The target is a predicted transcription regulator of the Lrp/AsnC family, or possibly one domain of it.

Target sequence: MVTAFILMVTAAGKEREVMEKLLAMPEVKEAYVVYGEYDLVVKVETETLKDLDQFITEKIRRMPEIQMTSTMIAI

Starting nanobody (VHH) sequence: QVQLAETGGGLVQPGGARTLSCAASESIFRTYTMGWYRQAPGKPRELVAEITTGGSTKYGDSLKGRFTISRDNAANTVNLQMNNLAPEDTALYYCNADLREGLYAREYWGQGTQVTVSS

Predicted complex (target, then binder):
């Protein structure tokens, strides 16, 4: 099992919309709108690193409201 | 603020050509794999082209060799030359910068520039 935290910046005013879309995905375990440099902190779990990469490429990159991500894999 | 800036969009006649440019800061340009993606109406955003810092390129499957990505080191830009444009190439074109280092990754997207190929 792989746990990752993805920090996101979204288009202005789209934070909750993006959060709600993310929470509907089975890989997403937690998502929060936050203050600071980022708009969202998202916790994801996948079985493998390959599955994490597929989640990013097939789901995250398809959402144009997301302008920046920073992904940190937990050890 | 804005980390990636796209220019070069607009209206193009069928069969025409156009060059898109993406400006980045020197630090992004020198360390990130840069690329172009596009999103046609009602479709998911798809890879058009990407180029590594070492100059290796990759293209989306549907482009039939009509598009070329290149780096301009003097301008800190990544350019997409598009030739023989057709109505199916109408889309919002996004610049992307992607860094992968071990257990860390970072990605930036531009706001997009519209290319419209008239029928």
């Amino acid at each position: 099992m792989v746990t990752a935290f993805i920090l996101m910046v979204t288009a202005a005013g789209k934070e909750r919309e993006v959060m709600e879309k993310l929470l509907a995905m089975p890989e997403v375990k937690e998502a929060y709108v936050v203050y600071g440099e980022y708009d969202l902190v998202v916790k994801v779990e996948t079985e493998t690193l390959k599955d994490l990469d597929q989640f990013i490429t097939e789901k995250i990159r398809r959402m144009p409201e997301i302008q920046m991500t920073s992904t940190m894999i937990a050890i | 603020q804005v980390q990636l800036a796209e220019t070069g969009g607009g209206l193009v006649q069928p069969g025409g050509a156009r060059t898109l440019s993406c400006a980045a800061s020197e630090s992004i340009f020198r360390t990130y794999t840069m690329g172009w993606y596009r999103q046609a109406p009602g479709k998911p955003r798809e890879l058009v082209a990407e180029i590594t810092t070492g100059g290796s390129t990759k293209y989306g499957d549907s482009l039939k060799g009509r598009f070329t990505i290149s780096r301009d080191n003097a301008a800190n830009t990544v350019n997409l030359q598009m030739n023989n444009l057709a109505p199916e190439d109408t889309a919002l074109y996004y610049c992307n910068a992607d860094l992968r280092e071990g257990l860390y990754a970072r990605e930036y997207w531009g706001q997009g520039t519209q290319v419209t190929v008239s029928s």

All structures and binding outcomes described here are computed, and would need to be confirmed by experiment.

The first variant changes binder tyrosine 104 to phenylalanine and tyrosine 108 to leucine (numbering is sequential along each chain), and by the model it is more likely to bind than the starting design. Both residues lie in CDR3, the third complementarity-determining region. Tyr104 hydrogen-bonds to target Ser70 and rests against Met72, whereas Phe104, lacking the hydroxyl, lies against both. Leu108 keeps the contact that Tyr108 makes with target Met68. Nonpolar side chains may suit this methionine-bearing strand better, although neither mutation can be credited alone. The variant becomes the parent sequence, on which further mutations are made and against which they are judged.

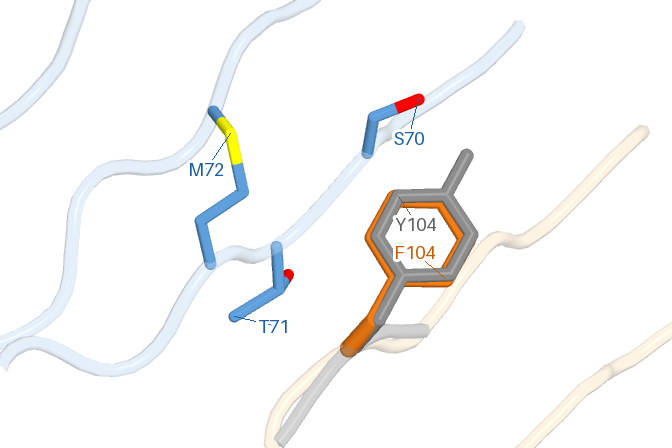
Binder tyrosine 104 to phenylalanine, with the old side chain in gray, the new one in orange, and target Ser70, Thr71 and Met72 in blue. Here and below, any dashes link polar atoms that lie close in one sampled model; the discussion ignores those that don't recur across predictions.

Mutating leucine 103 to glycine and glutamate 107 to threonine, both in CDR3, makes predicted binding less likely. In the parent sequence, Leu103 touches target Ile73 and Ile75 and pairs its backbone with Ile73, while Glu107 forms a salt bridge with target Arg61 and a backbone hydrogen bond with Thr69. The variant cannot be placed reliably on the target, so the loss of nonpolar contact and of negative charge are only possible causes.

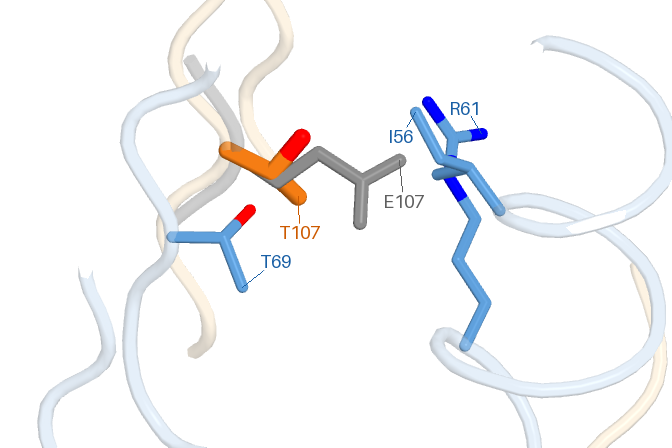
Binder glutamate 107 to threonine, near target Ile56, Arg61 and Thr69.

With phenylalanine 104 changed to aspartate and alanine 105 to glycine, the model finds the nanobody far less likely to bind. Ala105 ordinarily pairs backbone to backbone with target Thr71, beside the Phe104 contact with target Ser70 and Met72. No dependable complex emerges, but a carboxylate is a poor partner for methionine, and glycine may loosen a segment that needs to lie along the target strand.

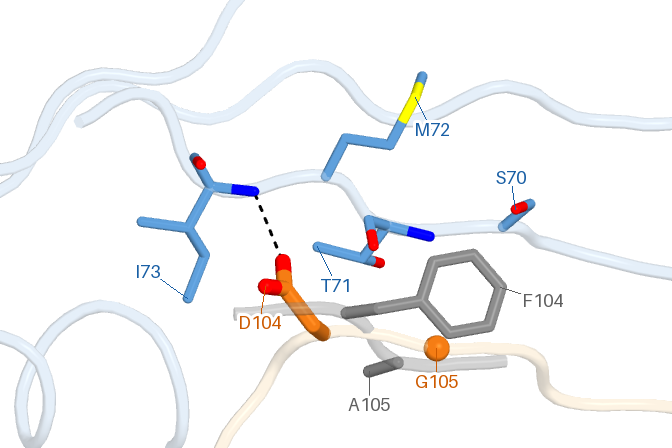
Binder phenylalanine 104 to aspartate and alanine 105 to glycine, with target Ser70, Thr71, Met72 and Ile73.

Changing binder leucine 103 to glutamine leaves the predicted likelihood of binding about the same. Gln103 retains both the backbone hydrogen bond and the packing with target Ile73, but no longer touches Ile75, which suggests that this last contact matters little. The parent sequence keeps its leucine.

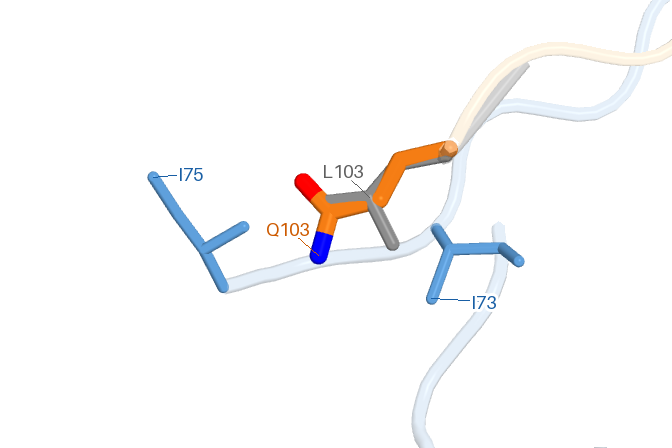
Binder leucine 103 to glutamine, beside target Ile73 and Ile75.

A variant taking leucine 108 to alanine is less likely to bind, according to the model. Leu108 sits against target Met68, whereas the methyl group of alanine only grazes Gln67 and Met68. Elsewhere, Arg45 of the binder framework loses its packing against target Arg62. Position 108 appears to need enough nonpolar bulk to reach the methionine.

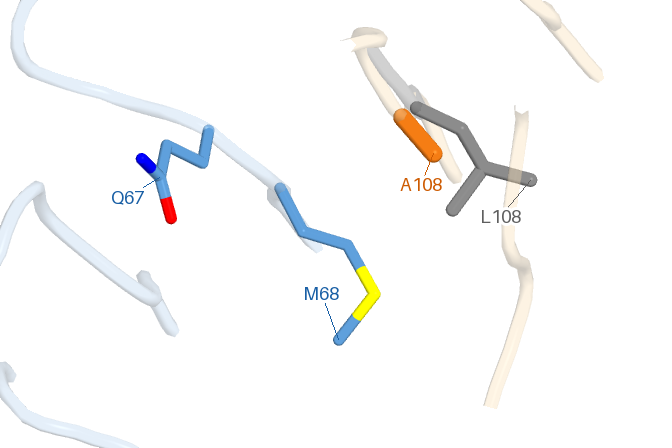
Binder leucine 108 to alanine, with target Gln67 and Met68.

When CDR3 arginine 100 is changed to lysine together with glutamate 107 to tyrosine, the modelled chance of binding falls. In the parent sequence, Arg100 forms a salt bridge with target Asp53, though it also lies near the like charge of target Arg61, the partner of Glu107. Lysine preserves the positive charge, but tyrosine gives up the negative one. The position of the variant on the target is uncertain, so its new contacts cannot be described.

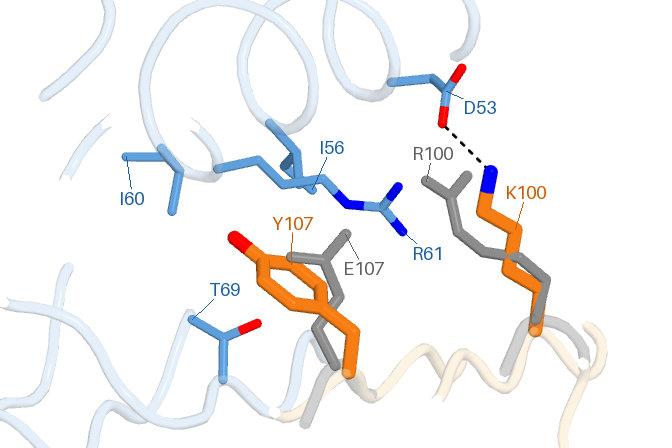
Binder arginine 100 to lysine and glutamate 107 to tyrosine, among target Asp53, Ile56, Arg61 and Thr69.

The mutation of leucine 103 to glutamate yields a nanobody that the model considers about as likely to bind as the parent sequence, which is retained. Like glutamine, Glu103 keeps the backbone pairing and packing with target Ile73 and loses Ile75. Even a charge is tolerated here, perhaps because the main chain provides the more important interaction.

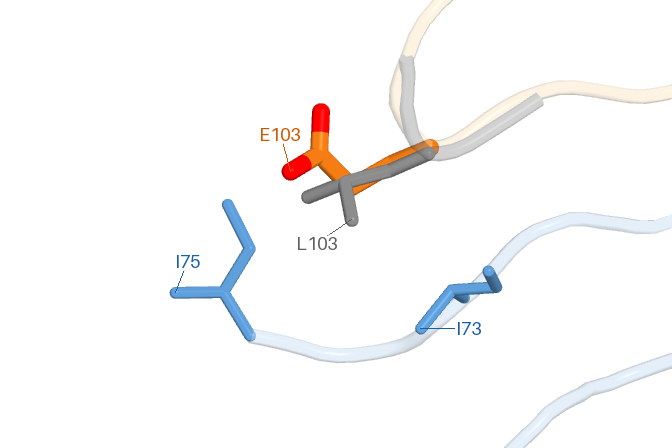
Binder leucine 103 to glutamate, next to target Ile73 and Ile75.

Combining arginine 106 to glutamine with glutamate 107 to tryptophan lowers the computed likelihood of binding. Arg106 of CDR3 hydrogen-bonds to target Ser70 in the parent sequence, having bonded to target Tyr38 in the starting design. Glutamine is shorter and uncharged, and tryptophan brings a large neutral ring to the position that pairs with target Arg61. Either could be responsible, and there is no trustworthy structure to distinguish them.

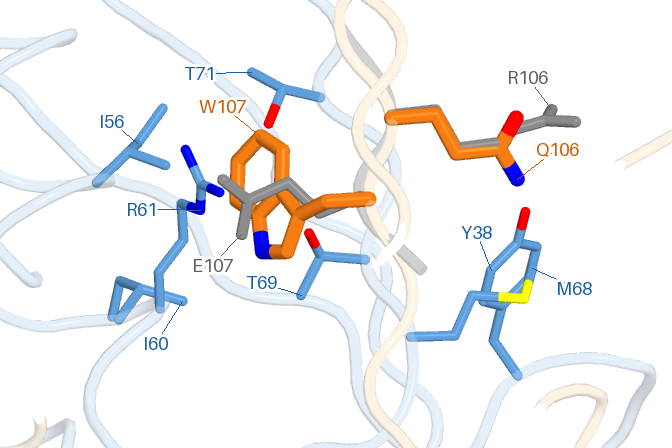
Binder arginine 106 to glutamine and glutamate 107 to tryptophan, with target residues including Tyr38, Arg61, Met68 and Thr69.

On its own, glutamate 107 to tyrosine makes the nanobody far less likely to bind in the model. No well-defined binding arrangement is found, but the single mutation ties the loss to position 107, where an aromatic ring apparently cannot replace the salt bridge to target Arg61. The contacts do not explain why the same mutation costs less alongside binder Lys100.

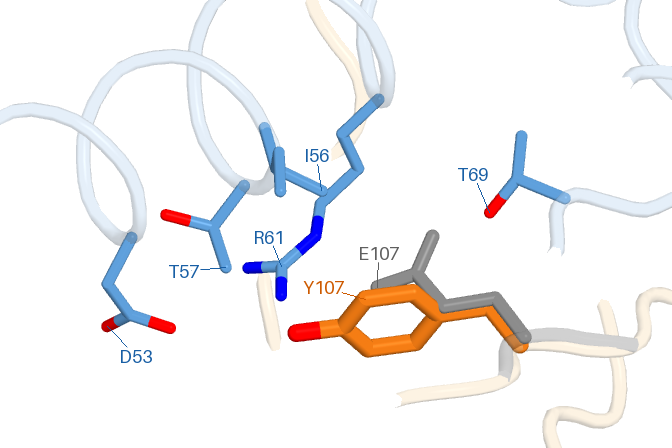
Binder glutamate 107 to tyrosine, near target Asp53, Ile56, Thr57, Arg61 and Thr69.

A variant carrying arginine 100 to leucine and glutamate 107 to isoleucine is predicted to be much less likely to bind. These mutations remove the charges that pair with target Asp53 and Arg61, and the model no longer settles on a complex. Although target Ile56 is nearby, this helical part of the surface seems to call for complementary charge more than added hydrophobicity.

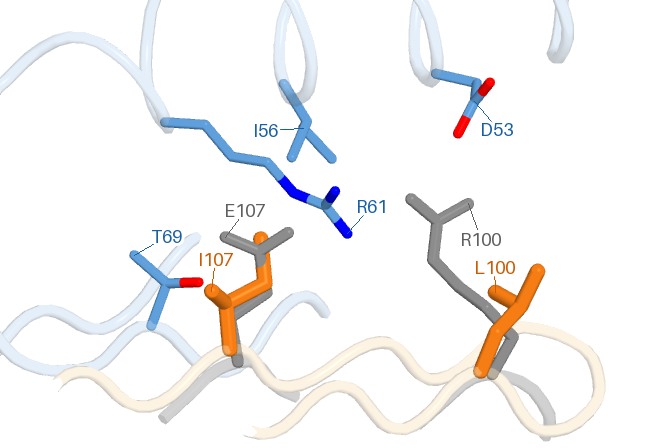
Binder arginine 100 to leucine and glutamate 107 to isoleucine, with target Asp53, Ile56, Arg61 and Thr69.

Mutating leucine 103 to tryptophan and alanine 105 to glutamate has no appreciable effect on the modelled likelihood of binding. Trp103 reproduces the contacts of leucine with target Ile73 and Ile75. Glu105 keeps the backbone pairing with target Thr71 and adds a side-chain hydrogen bond to it. That bond brings no evident net gain, possibly because it only replaces bonds to water, and neither mutation is carried forward.

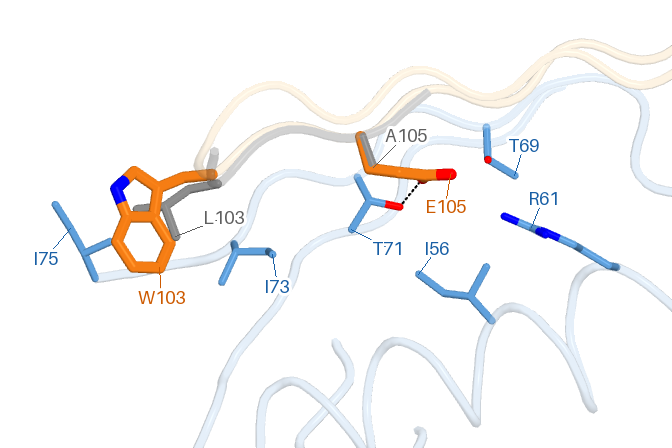
Binder leucine 103 to tryptophan and alanine 105 to glutamate, with target residues including Thr71, Ile73 and Ile75.

Changing glutamate 107 to aspartate makes the nanobody far more likely to bind, by the model. Asp107 keeps the salt bridge to target Arg61 and the backbone hydrogen bond to Thr69, while losing the packing of the longer side chain against Arg61. With one methylene fewer, aspartate may hold the charge in a better position and give up less freedom on binding, although the contacts alone do not account for so large a gain. This variant becomes the parent sequence.

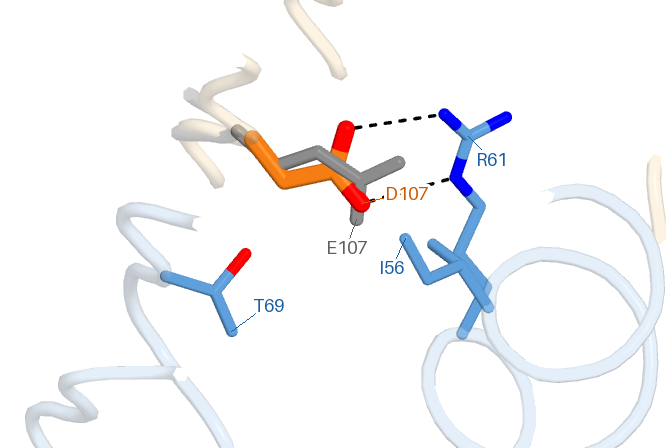
Binder glutamate 107 to aspartate, beside target Ile56, Arg61 and Thr69.

In this background, leucine 108 to valine reduces the predicted chance of binding. Val108 still lies against target Met68, so no lost contact explains the result. Taken with the alanine variant, it suggests that leucine covers the methionine better than shorter side chains do.

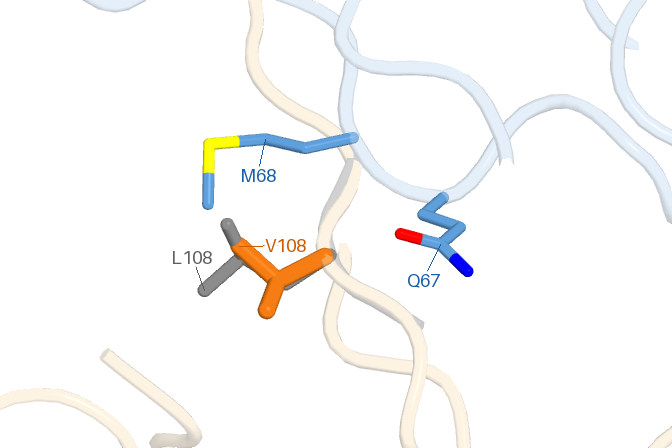
Binder leucine 108 to valine, near target Gln67 and Met68.

With arginine 100 mutated to proline, binding becomes far less likely in the model. Proline cannot form the salt bridge that Arg100 makes with target Asp53, and its ring restricts the backbone in a way that could reshape CDR3. The variant has no reliable placement, and the effects of charge and loop shape cannot be separated.

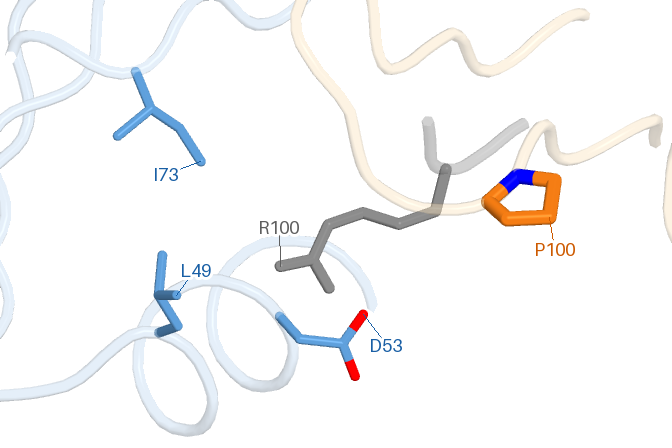
Binder arginine 100 to proline, with target Leu49, Asp53 and Ile73.

The mutation of arginine 106 to asparagine leaves the nanobody much less likely to bind, as modelled. Asn106 still hydrogen-bonds to target Ser70, but neighbouring binder Phe104 loses its contact with that serine. The long, charged arginine may therefore help to position the loop, although this modest change in contacts is an incomplete explanation for a large loss.

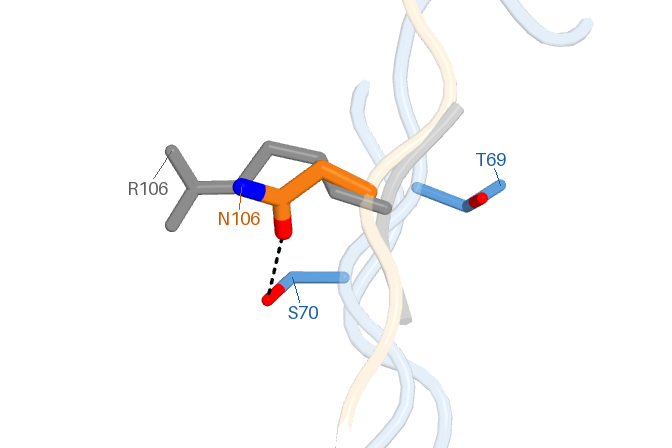
Binder arginine 106 to asparagine, next to target Thr69 and Ser70.

Near the start of CDR3, changing aspartate 98 to asparagine raises the computed likelihood of binding. Asn98 stays against target Arg61 but gives up the salt bridge that Asp98 makes with it. Binder Asp107 now gains packing against Arg61, while Leu103 loses touch with target Ile75. One interpretation is that Asp107 already satisfies the charge of the arginine, and that a neutral amide avoids crowding carboxylates around it. Asn98 is adopted into the parent sequence.

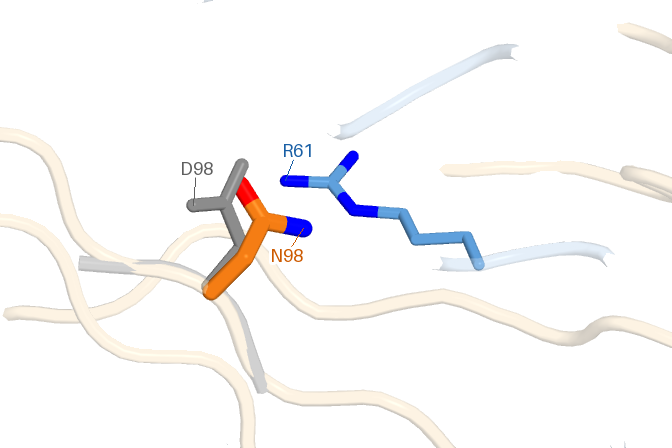
Binder aspartate 98 to asparagine, beside target Arg61.

Taking asparagine 98 to glutamate gives a variant that the model finds far less likely to bind. Glu98 touches target Arg61 and restores a salt bridge to it, but Tyr37 of the binder framework loses its hydrogen bond to the same arginine. The result fits the idea that another negative charge is unhelpful here, and the longer side chain may also disturb the groups around Arg61. Asn98 is retained.

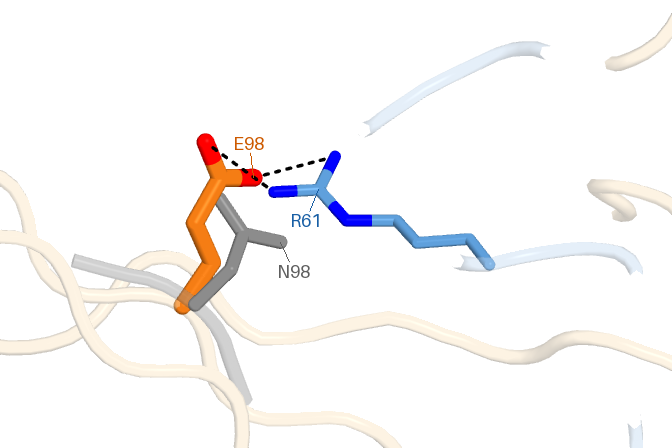
Binder asparagine 98 to glutamate, with target Arg61.

The best design overall carries aspartate 98 to asparagine, tyrosine 104 to phenylalanine, glutamate 107 to aspartate and tyrosine 108 to leucine. By the model, it is far more likely to bind than the starting nanobody, and its interface is predicted with confidence.

Final nanobody sequence: QVQLAETGGGLVQPGGARTLSCAASESIFRTYTMGWYRQAPGKPRELVAEITTGGSTKYGDSLKGRFTISRDNAANTVNLQMNNLAPEDTALYYCNANLREGLFARDLWGQGTQVTVSS

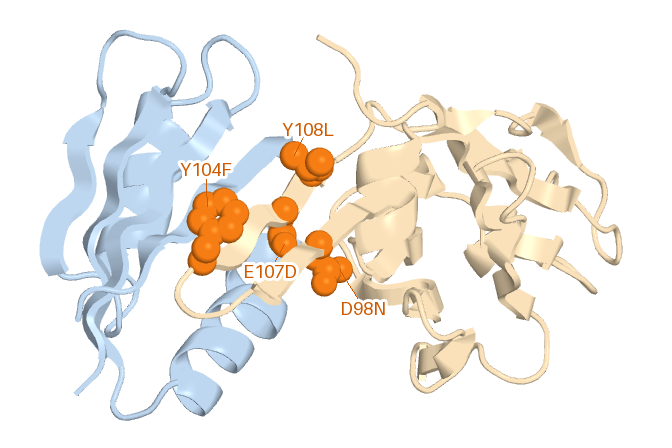
The whole final complex, with the target in pale blue, the binder in pale orange, and the side chains that differ from the start as orange spheres.

For this target, the predictions favor a CDR3 that runs along the target strand, with the backbones of binder residues 103, 105, 107 and 109 hydrogen-bonded to target Ile73, Thr71, Thr69 and Gln67, respectively. Between these positions, the preferred binder side chains are phenylalanine at 104 and arginine at 106, both meeting target Ser70, and a nonpolar residue with the reach of leucine at 108, against target Met68. Position 103 accepts glutamine or glutamate, and also tryptophan when tested with glutamate at 105, without predicted gain.

On the adjoining helical surface, the predictions favor a close fit around target Arg61: a short acid at binder position 107, a neutral amide at 98, and the framework rings of Tyr37 and Trp109. Binder Arg100 supplies the counter-charge to target Asp53. Framework Gln39, Pro44 and Arg45 add contacts around target Arg62 and Pro64, although no variant tests their importance. The predictions argue against aromatic or other uncharged residues at 107, acids at 98 alongside Asp107, proline at 100, asparagine at 106 and smaller side chains at 108. Glycine at 103 or 105 and aspartate at 104 are also suspect, though each appears only in combination. An added hydrogen bond or salt bridge does not by itself improve predicted binding, which seems to depend more on side chains of the appropriate length and charge.